A binder for this site on the putative enoyl-CoA hydratase echA6 from Actinomycetes faces a mixed surface, where charged side chains lie among a tyrosine and several aliphatic residues. It has to cover the nonpolar parts while leaving the charges paired or in water. All structures and binding outcomes described here come from computation, and none from experiment.

Target sequence: MARIALNRPSRLNAVIPQLVRELLEAIEQADRSGARVIVLSGRGRSFSSGYDLKHEVVGSPPDNERTERLSRIQALTTRLRNSPSCVIAQVHGYALGAGAELALAADFVVAAEDAVFGFPEVEAGLSVTGGVSAILPRLIGPARARRMMILGERVDGQQAYEMGLVSHVATAADLPAVVNALAETVRSRPVRAVEGAKRLLEEGTWTDLATALDAEVRFALRAQDSGEALAAQQRFDARSSGSQAEGA

Starting nanobody (VHH): QVQLVESGGGLVQPGGSLRLSCAASGFTLRLYTLGWFRQDPGKEREFVAALDVPGDETAYADSVKGRFTISRDNAKNTLYLQMNNPKPEDTAVYYCARFRAFGGPLDIEDVAYWGQGTQVTVSS

Here is the predicted structure of the unmutated complex.
């Protein structure tokens, strides 16, 4: 399990180009280390408040530099969703703008009940990134997505859970324990099967049914060839035999 | 249509108390960082208190710390400033404020919406 924490707490972990580069490097390092789970969190009182408008407006850089900065932000979503690790976003405090985009790139979002999600980009005269224009309506439906994205409506963690924006909700006090329990559940599953399931869900989201059905055949054959089903059956048989052997 | 409407201002005696209210409409108050500022004629508005979200963390200007309390009532969508032991230098127009994006710097430049203000006068 790799833990990656946003570390600009005095600025509520506002997203700046340096933070994006460091996140991309940390994700790559976690992938190289063979981590099964990546937990994203924020130091201090928030996950991330989103863009630092003062940083983006001061000293308008050349077009190619602005495109590169935006491309790196987009790469966060790609890296997280294509990572062989299962990604859990542990969200307390604000998850706004680019912060919400980052959280929603995870496989699971575990939010404090009182966390706050929103997309203030339109209100600020900006535009969303991180793939949320496609991701958000798939999570909460197009009507709710328009309320959040166009009207700037915010929701708390409990509301986010109820509408399907996040997968889990906990009290702020229980949040780390719920994340750790989820991470342990993922780690108890066969590694190839988990990786395959994540890939099927991601690819299936962006393709047609016929292509998804074909992908499922390929991944089922890979799972059979991995030996994980056989190993899992052998563990079950050994546990059952051990229980019976106590009587012998 | 975000609106912030202050009320509860008026004349108060030194050492007394007064409670200002700020009724919010067009947004859910508990999802935003909110604050109170005040202004003497011809001067810049100055920070008084803020209530951050989440966690209900409070911040106060040194001049009011220990005397003023910021709070909210989520059911009424209303922010409050309880002014205990006011002094003549607390005389000002008090403004309710909603910050643009989030908590953090309590800079006047980050205020997105202002109320119209309510006058507080502390008798000498």
């Amino acid at each position: 399990m790799a833990r990656i924490a946003l570390n600009r707490p005095s600025r509520l972990n506002a997203v700046i180009p340096q933070l994006v580069r460091e996140l991309l490097e940390a994700i790559e390092q976690a992938d190289r280390s063979g981590a099964r789970v990546i937990v994203l969190s924020g130091r201090g009182r928030s996950f991330s408040s989103g863009y630092d408008l003062k940083h983006e407006v001061v000293g308008s850089p050349p077009d190619n530099e602005r495109t590169e900065r935006l491309s790196r932000i987009q790469a966060l979503t790609t890296r997280l969703r294509n990572s062989p690790s299962c990604v859990i976003a542990q969200v307390h405090g604000y998850a706004l703008g680019a912060g919400a985009e980052l959280a929603l790139a995870a496989d699971f979002v575990v939010a404090a009940e009182d966390a706050v999600f929103g997309f203030p980009e339109v209100e600020a005269g900006l535009s969303v990134t991180g793939g949320v224009s496609a991701i958000l309506p798939r999570l909460i439906g197009p009507a709710r997505a328009r309320r959040m994205m166009i009207l700037g409506e915010r929701v708390d963690g409990q509301q986010a859970y109820e509408m399907g924006l996040v997968s889990h909700v906990a009290t702020a006090a229980d949040l780390p324990a719920v994340v750790n329990a989820l991470a342990e559940t993922v780690r108890s599953r066969p590694v190839r099967a988990v990786e395959g399931a994540k890939r099927l869900l991601e690819e299936g989201t962006w393709t047609d049914l016929a292509t998804a059905l074909d992908a499922e055949v390929r991944f089922a054959l890979r799972a059979q060839d991995s030996g994980e089903a056989l190993a899992a059956q052998q563990r079950f048989d050994a546990r059952s035999s051990g229980s019976q052997a106590e009587g012998a | 249509q975000v609106q912030l409407v202050e009320s509860g201002g008026g004349l108060v005696q030194p050492g007394g108390s007064l409670r200002l209210s700020c009724a919010a409409s067009g947004f859910t108050l508990r999802l935003y960082t909110l604050g109170w500022f005040r202004q003497d004629p011809g001067k810049e508005r100055e920070f008084v208190a803020a209530l951050d979200v989440p966690g209900d963390e409070t911040a106060y200007a040194d001049s009011v710390k220990g005397r003023f309390t910021i709070s909210r009532d989520n059911a009424k969508n209303t922010l409050y400033l309880q002014m205990n032991n006011p002094k003549p230098e607390d005389t000002a127009v008090y403004y309710c404020a909603r910050f643009r994006a989030f908590g953090g710097p309590l800079d006047i430049e980050d205020v997105a919406y202002w109320g119209q203000g309510t006058q507080v006068t502390v008798s000498s």

Numbering is sequential along each chain and follows no antibody scheme. Residues belong to the binder unless marked as the target's. The starting design is the first lead, and each variant is built on and compared with the current lead.

## Variant 1: L31->N

L31 in CDR1 lies against target R154, V155 and D156, and its backbone hydrogen-bonds to target R154. Asparagine brings a large predicted loss. The variant cannot be placed reliably, perhaps because a polar amide, though close to leucine in size, cannot replace its nonpolar packing.

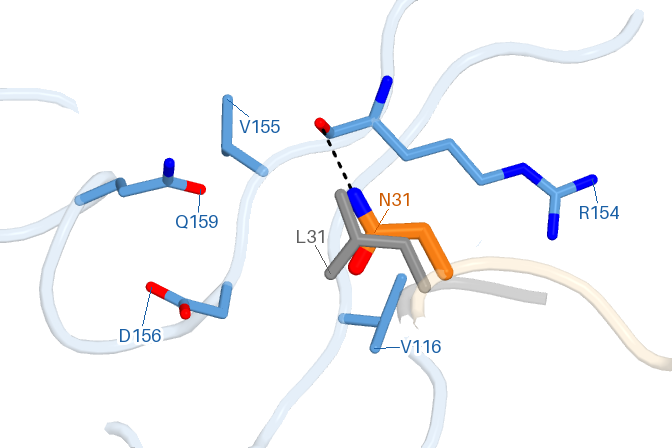
L31->N is shown with the old side chain in gray, the new one in orange, and target V116, R154, V155, D156 and Q159 in blue. Throughout, dashed lines are the polar contacts of just the one model drawn; the text goes by what most predictions agree on, which may be fewer bonds.

## Variant 2: D52->W/E57->G

Both CDR2 acids form salt bridges with target R45, and D52 also hydrogen-bonds to target Y94. Replacing them is predicted to be harmless, and the lead stays. W52 rests on target R45, G57 makes no lasting contact, and the G103 backbone gains a hydrogen bond to target R11. These new contacts may offset the lost ones.

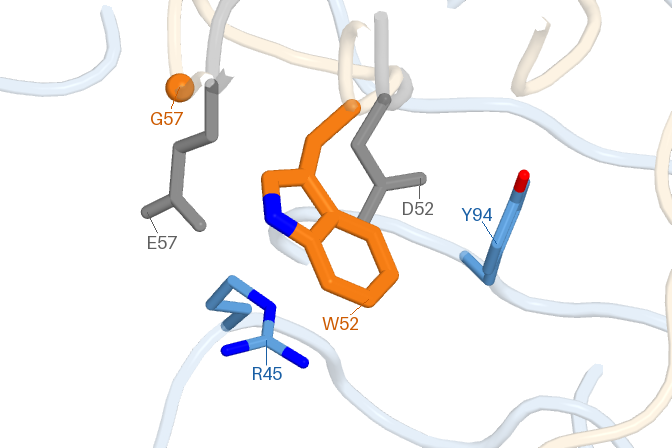
D52->W/E57->G is shown beside target R45 and Y94.

## Variant 3: Y32->F/Y113->T

Y32 in CDR1 leans on target R154, while Y113 in CDR3 only grazes target E123. The variant comes out level in the prediction and is not kept. F32 retains the packing, suggesting that the hydroxyl is dispensable. T113 has no stable partner, and V53 gains packing against target Y94.

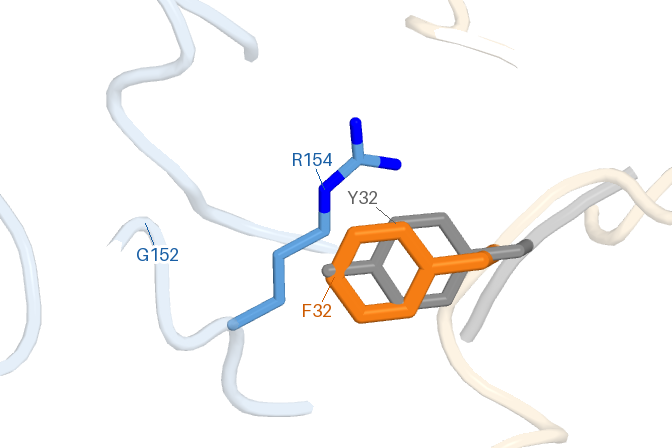
Y32->F is shown with target G152 and R154.

## Variant 4: L31->Y

Tyrosine replaces the leucine that covers target R154 through D156. This variant underperforms in silico. Its position on the target is uncertain, but a plausible reading is that a long, flat ring fits poorly where a compact, branched side chain sat.

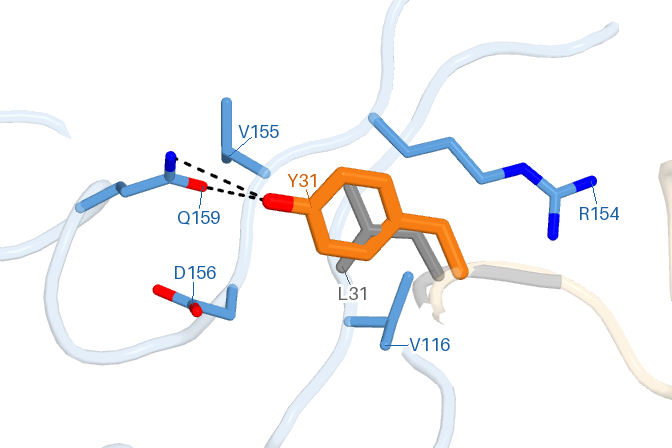
L31->Y is shown among target V116, R154, V155, D156 and Q159.

## Variant 5: R30->E/G55->L

R30 in CDR1 forms a salt bridge with target D156, and G55 in CDR2 brushes target D114. The pair is predicted to be very harmful, and no dependable binding geometry emerges. Repulsion between E30 and target D156 is a likely cause, although this variant alone cannot separate the two substitutions.

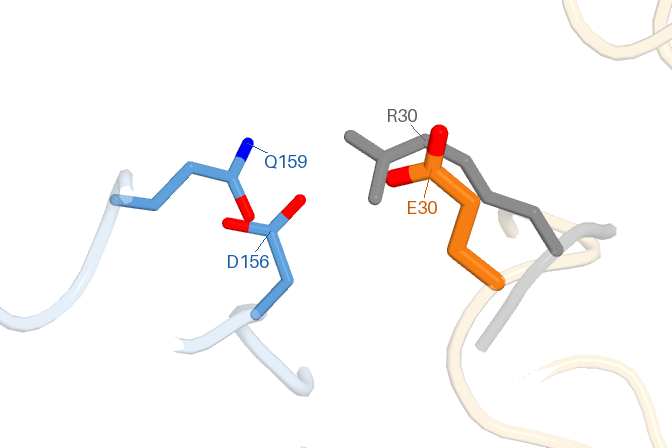
R30->E is shown near target D156 and Q159, with the variant superposed on the earlier design's pose.

## Variant 6: P54->Y

P54 in CDR2 sits against target G93 and D114. With tyrosine, the design comes out far behind in the prediction and has no well-defined placement. The large ring may lack room so near the target backbone, and the loop may also miss proline's rigidity.

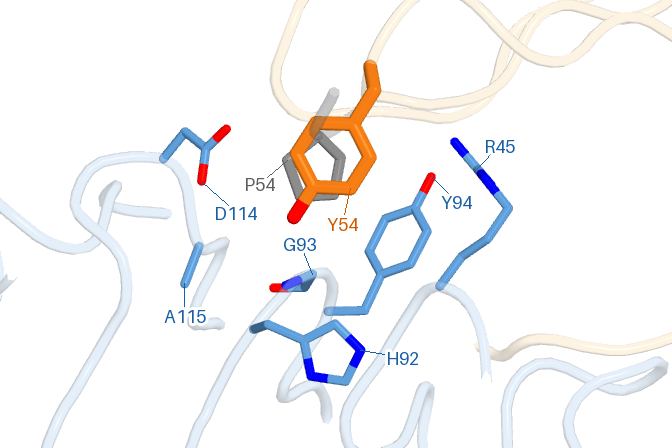
P54->Y is shown with target R45, H92, G93, Y94, D114 and A115.

## Variant 7: Y32->H/G103->E

Y32 contacts target R154, and G103 in CDR3 lightly touches target L12 and Y94. The variant outperforms the starting design in silico and becomes the current lead, carrying both substitutions forward. H32 still lies against target R154, but E103 sits near the like charge of target D52, and D107 loses its salt bridge with target K54. These contacts do not explain the gain, and neither substitution can be credited alone.

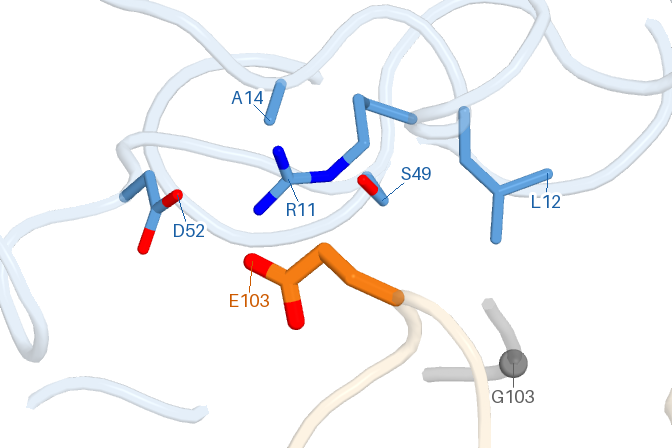
G103->E is shown with target R11, L12, A14, S49 and D52, with the earlier binder superposed on the variant's pose.

## Variant 8: L31->D/E109->I

In the current lead, L31 reaches target V116 as well as target R154 through D156, while E109 in CDR3 skims target K54. The result is a large predicted loss, with no trustworthy model of the complex. Aspartate would put a charge on a nonpolar patch next to acidic target D156. That fits the earlier results at position 31, though I109 may contribute.

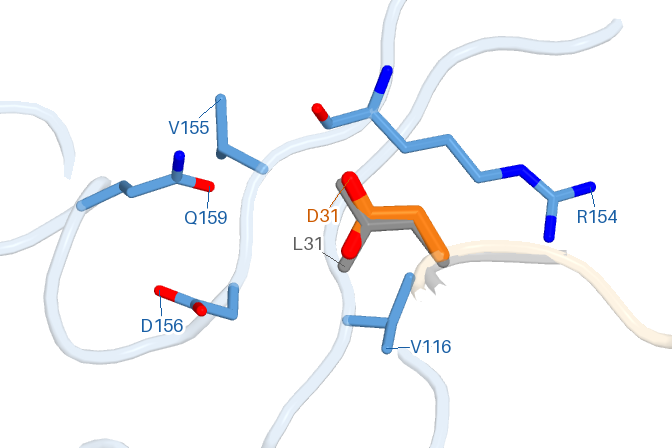
L31->D is overlaid on the earlier design's pose, beside target V116, R154, V155, D156 and Q159.

## Variant 9: V53->L/E109->Q

V53 in CDR2 meets target Y94 through packing and a backbone hydrogen bond, and E109 has only marginal contact with target K54. The prediction is essentially unchanged, so the lead stands. Binder L53 still covers target Y94, while its backbone now bonds to target R45. Q109 makes no steady contact, and F102 gains packing against target K54. Leucine appears to do much the same job as valine.

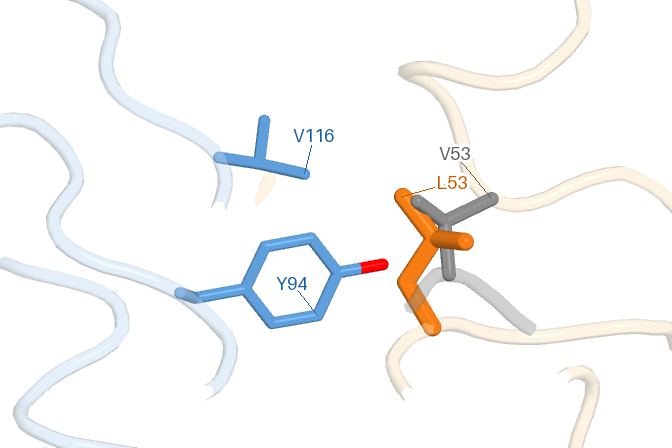
V53->L is shown with target Y94 and V116.

## Variant 10: L31->W/D52->I

L31 occupies the patch around target V116 and V155, and binder D52 bonds to target R45 and Y94. This variant underperforms severely in silico and cannot be positioned with confidence. Because D52 was replaced without penalty in variant 2, tryptophan's bulk at position 31 is the likelier cause, but isoleucine at 52 is not tested alone.

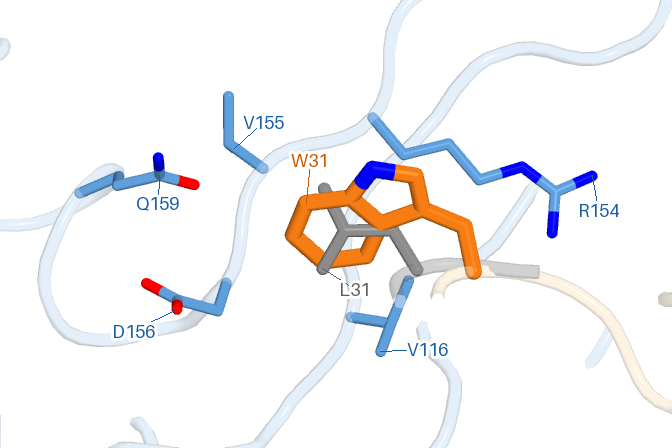
L31->W is shown among target V116, R154, V155, D156 and Q159.

## Variant 11: F102->I

F102 in CDR3 lies against target G50 in the current lead. Isoleucine is predicted to be harmless and is not adopted. I102 only just reaches target L12, which suggests that the aromatic ring contributes little here.

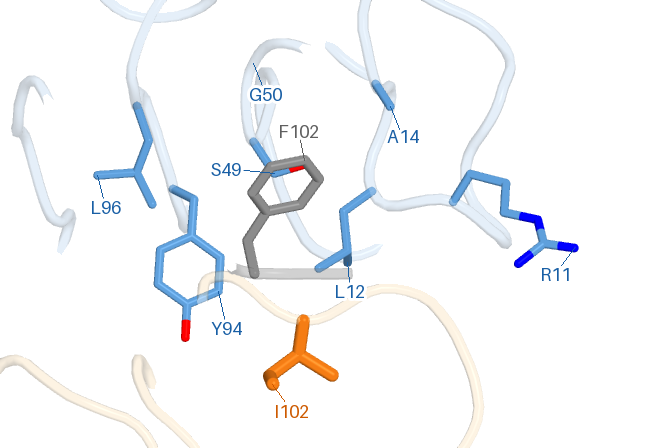
F102->I is shown with target R11, L12, A14, S49, G50, Y94 and L96.

## Variant 12: G55->L

G55, which has no side chain, makes only glancing contact with target D114. Leucine alone gives a large predicted gain and enters the current lead. L55 packs against target L12, R45 and Y94, and the binder shifts on the site. Binder D52 gains packing with target Y94, P54 moves from target G93 to V116, and the R100 backbone bonds to target R154. The salt bridge from D52 to target R45 and the hydrogen bond from V53 to target Y94 disappear.

Newly buried nonpolar surface probably outweighs those lost bonds. The result also points to R30->E as the problem in variant 5, although that variant was built on a different lead.

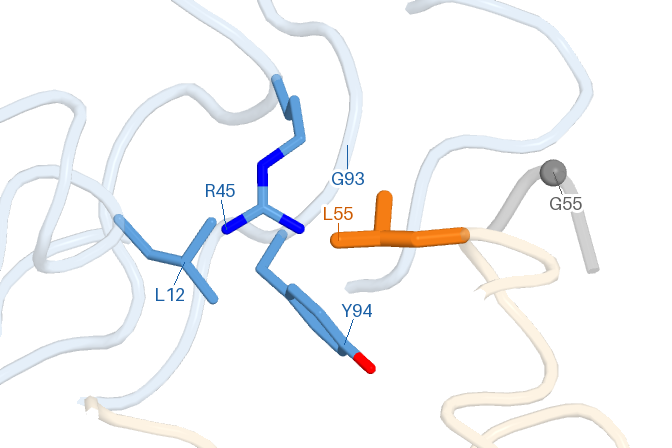
G55->L is shown with target L12, R45, G93 and Y94.

## Variant 13: P54->T

P54 now rests on target Y94 and V116. Threonine is predicted to be strongly harmful. T54 touches the same two residues, but L31 loses contact with target V116. Since both a small and a large replacement do badly, proline may provide a loop shape that helps seat the neighbouring contacts.

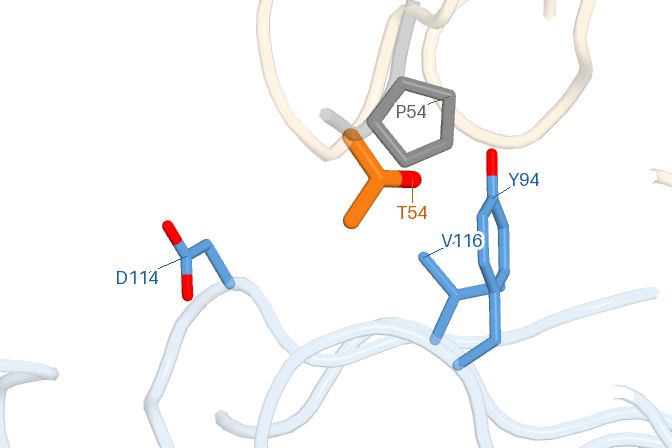
P54->T is shown beside target Y94, D114 and V116.

## Variant 14: G104->D

G104 in CDR3 is in slight contact with target R11. Aspartate yields neither a predicted gain nor a loss, and glycine stays. D104 finds no consistent partner, so a nearby arginine does not by itself ensure a salt bridge.

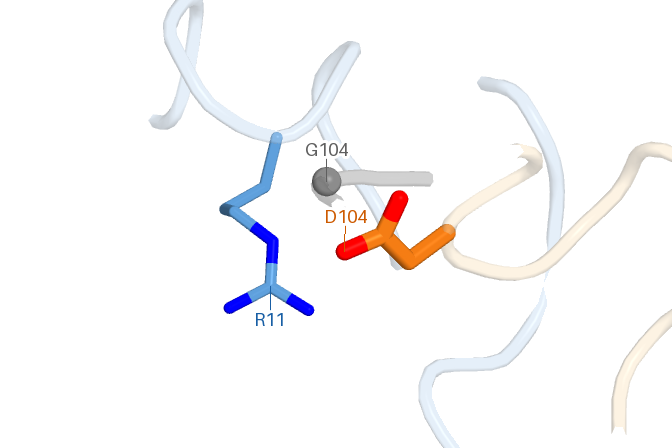
G104->D is shown near target R11.

## Variant 15: E103->I

E103 lies close to another acid, target D52. The isoleucine variant performs about as well as the current lead in silico and is not retained. I103 packs against target A14 and D52. Trading the like charge for packing changes little, possibly because water already screens the two acids.

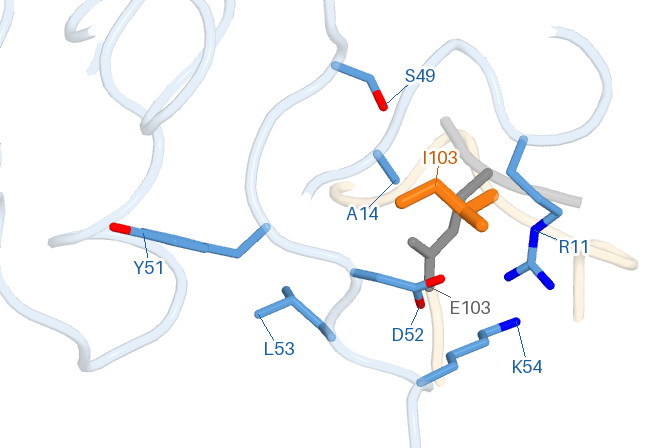
E103->I is shown with target R11, A14, S49, Y51, D52, L53 and K54.

## Variant 16: G104->D/D107->E

These CDR3 residues make faint contacts, G104 with target R11 and D107 with target K54. The pair comes out even in the prediction, leaving the lead in place. D104 grazes target S10 and R11, and E107 still scarcely reaches target K54. Both acids probably remain mostly in solvent.

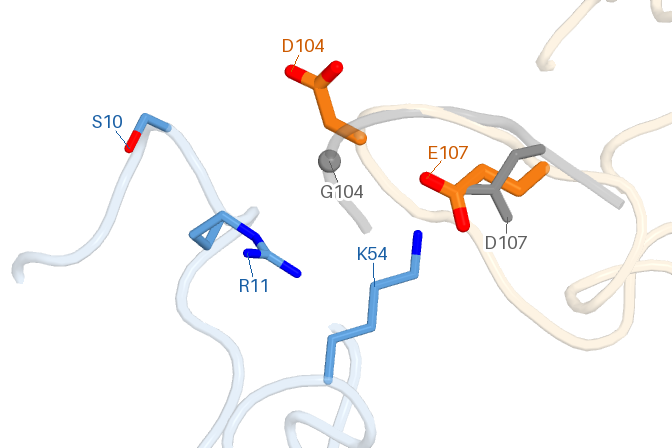
G104->D/D107->E is shown with target S10, R11 and K54.

## Variant 17: R100->S

R100 in CDR3 makes a backbone hydrogen bond to target R154. Serine is predicted to be harmless, and the lead is unchanged. S100 has no persistent contact with the target, implying that this bond adds little.

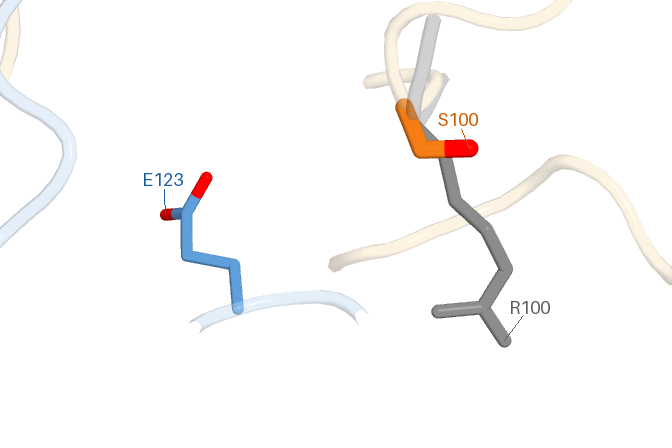
R100->S is shown near target E123.

## The final design and what the site favors

The best design is variant 12, which carries Y32->H/G55->L/G103->E. It comes out far ahead of the start in the prediction, and its interface is modelled with moderate confidence.

Final sequence: QVQLVESGGGLVQPGGSLRLSCAASGFTLRLHTLGWFRQDPGKEREFVAALDVPLDETAYADSVKGRFTISRDNAKNTLYLQMNNPKPEDTAVYYCARFRAFEGPLDIEDVAYWGQGTQVTVSS

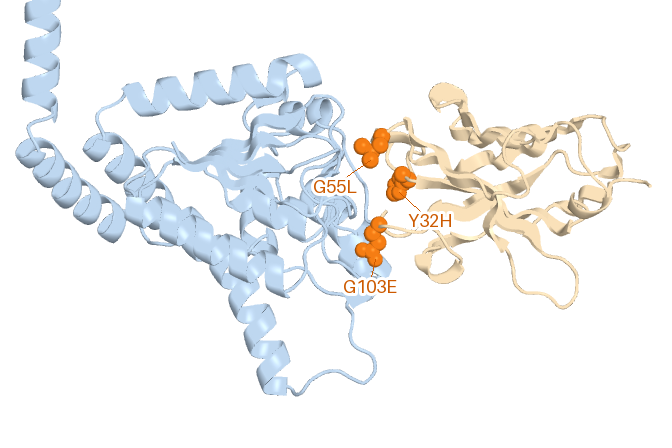
The whole final complex is shown with the target in pale blue, the binder in pale orange, and the side chains that differ from the start as orange spheres.

The predictions favor closely fitted nonpolar contacts from CDR1 and CDR2. They call for leucine at 31 against target V116 and R154 through D156, proline at 54 against target Y94 and V116, and leucine at 55 against target L12, R45 and Y94. A positive charge at 30, opposite target D156, also seems preferred, although that evidence comes from a double substitution. The hydrogen bond from T33 to target Y94 and the salt bridge from R98 to target E123 appear in both the starting and final models, but are untested.

The predictions are more permissive toward the CDR2 acids at 52 and 57, a similar aliphatic residue at 53, and the aromatic rings tried at 32. Much of CDR3 is also tolerant, though adding an acid near target R11 brings no computed benefit. What they disfavor is a polar, charged or bulky aromatic side chain at 31, replacement of the proline at 54, and probably an acid at 30.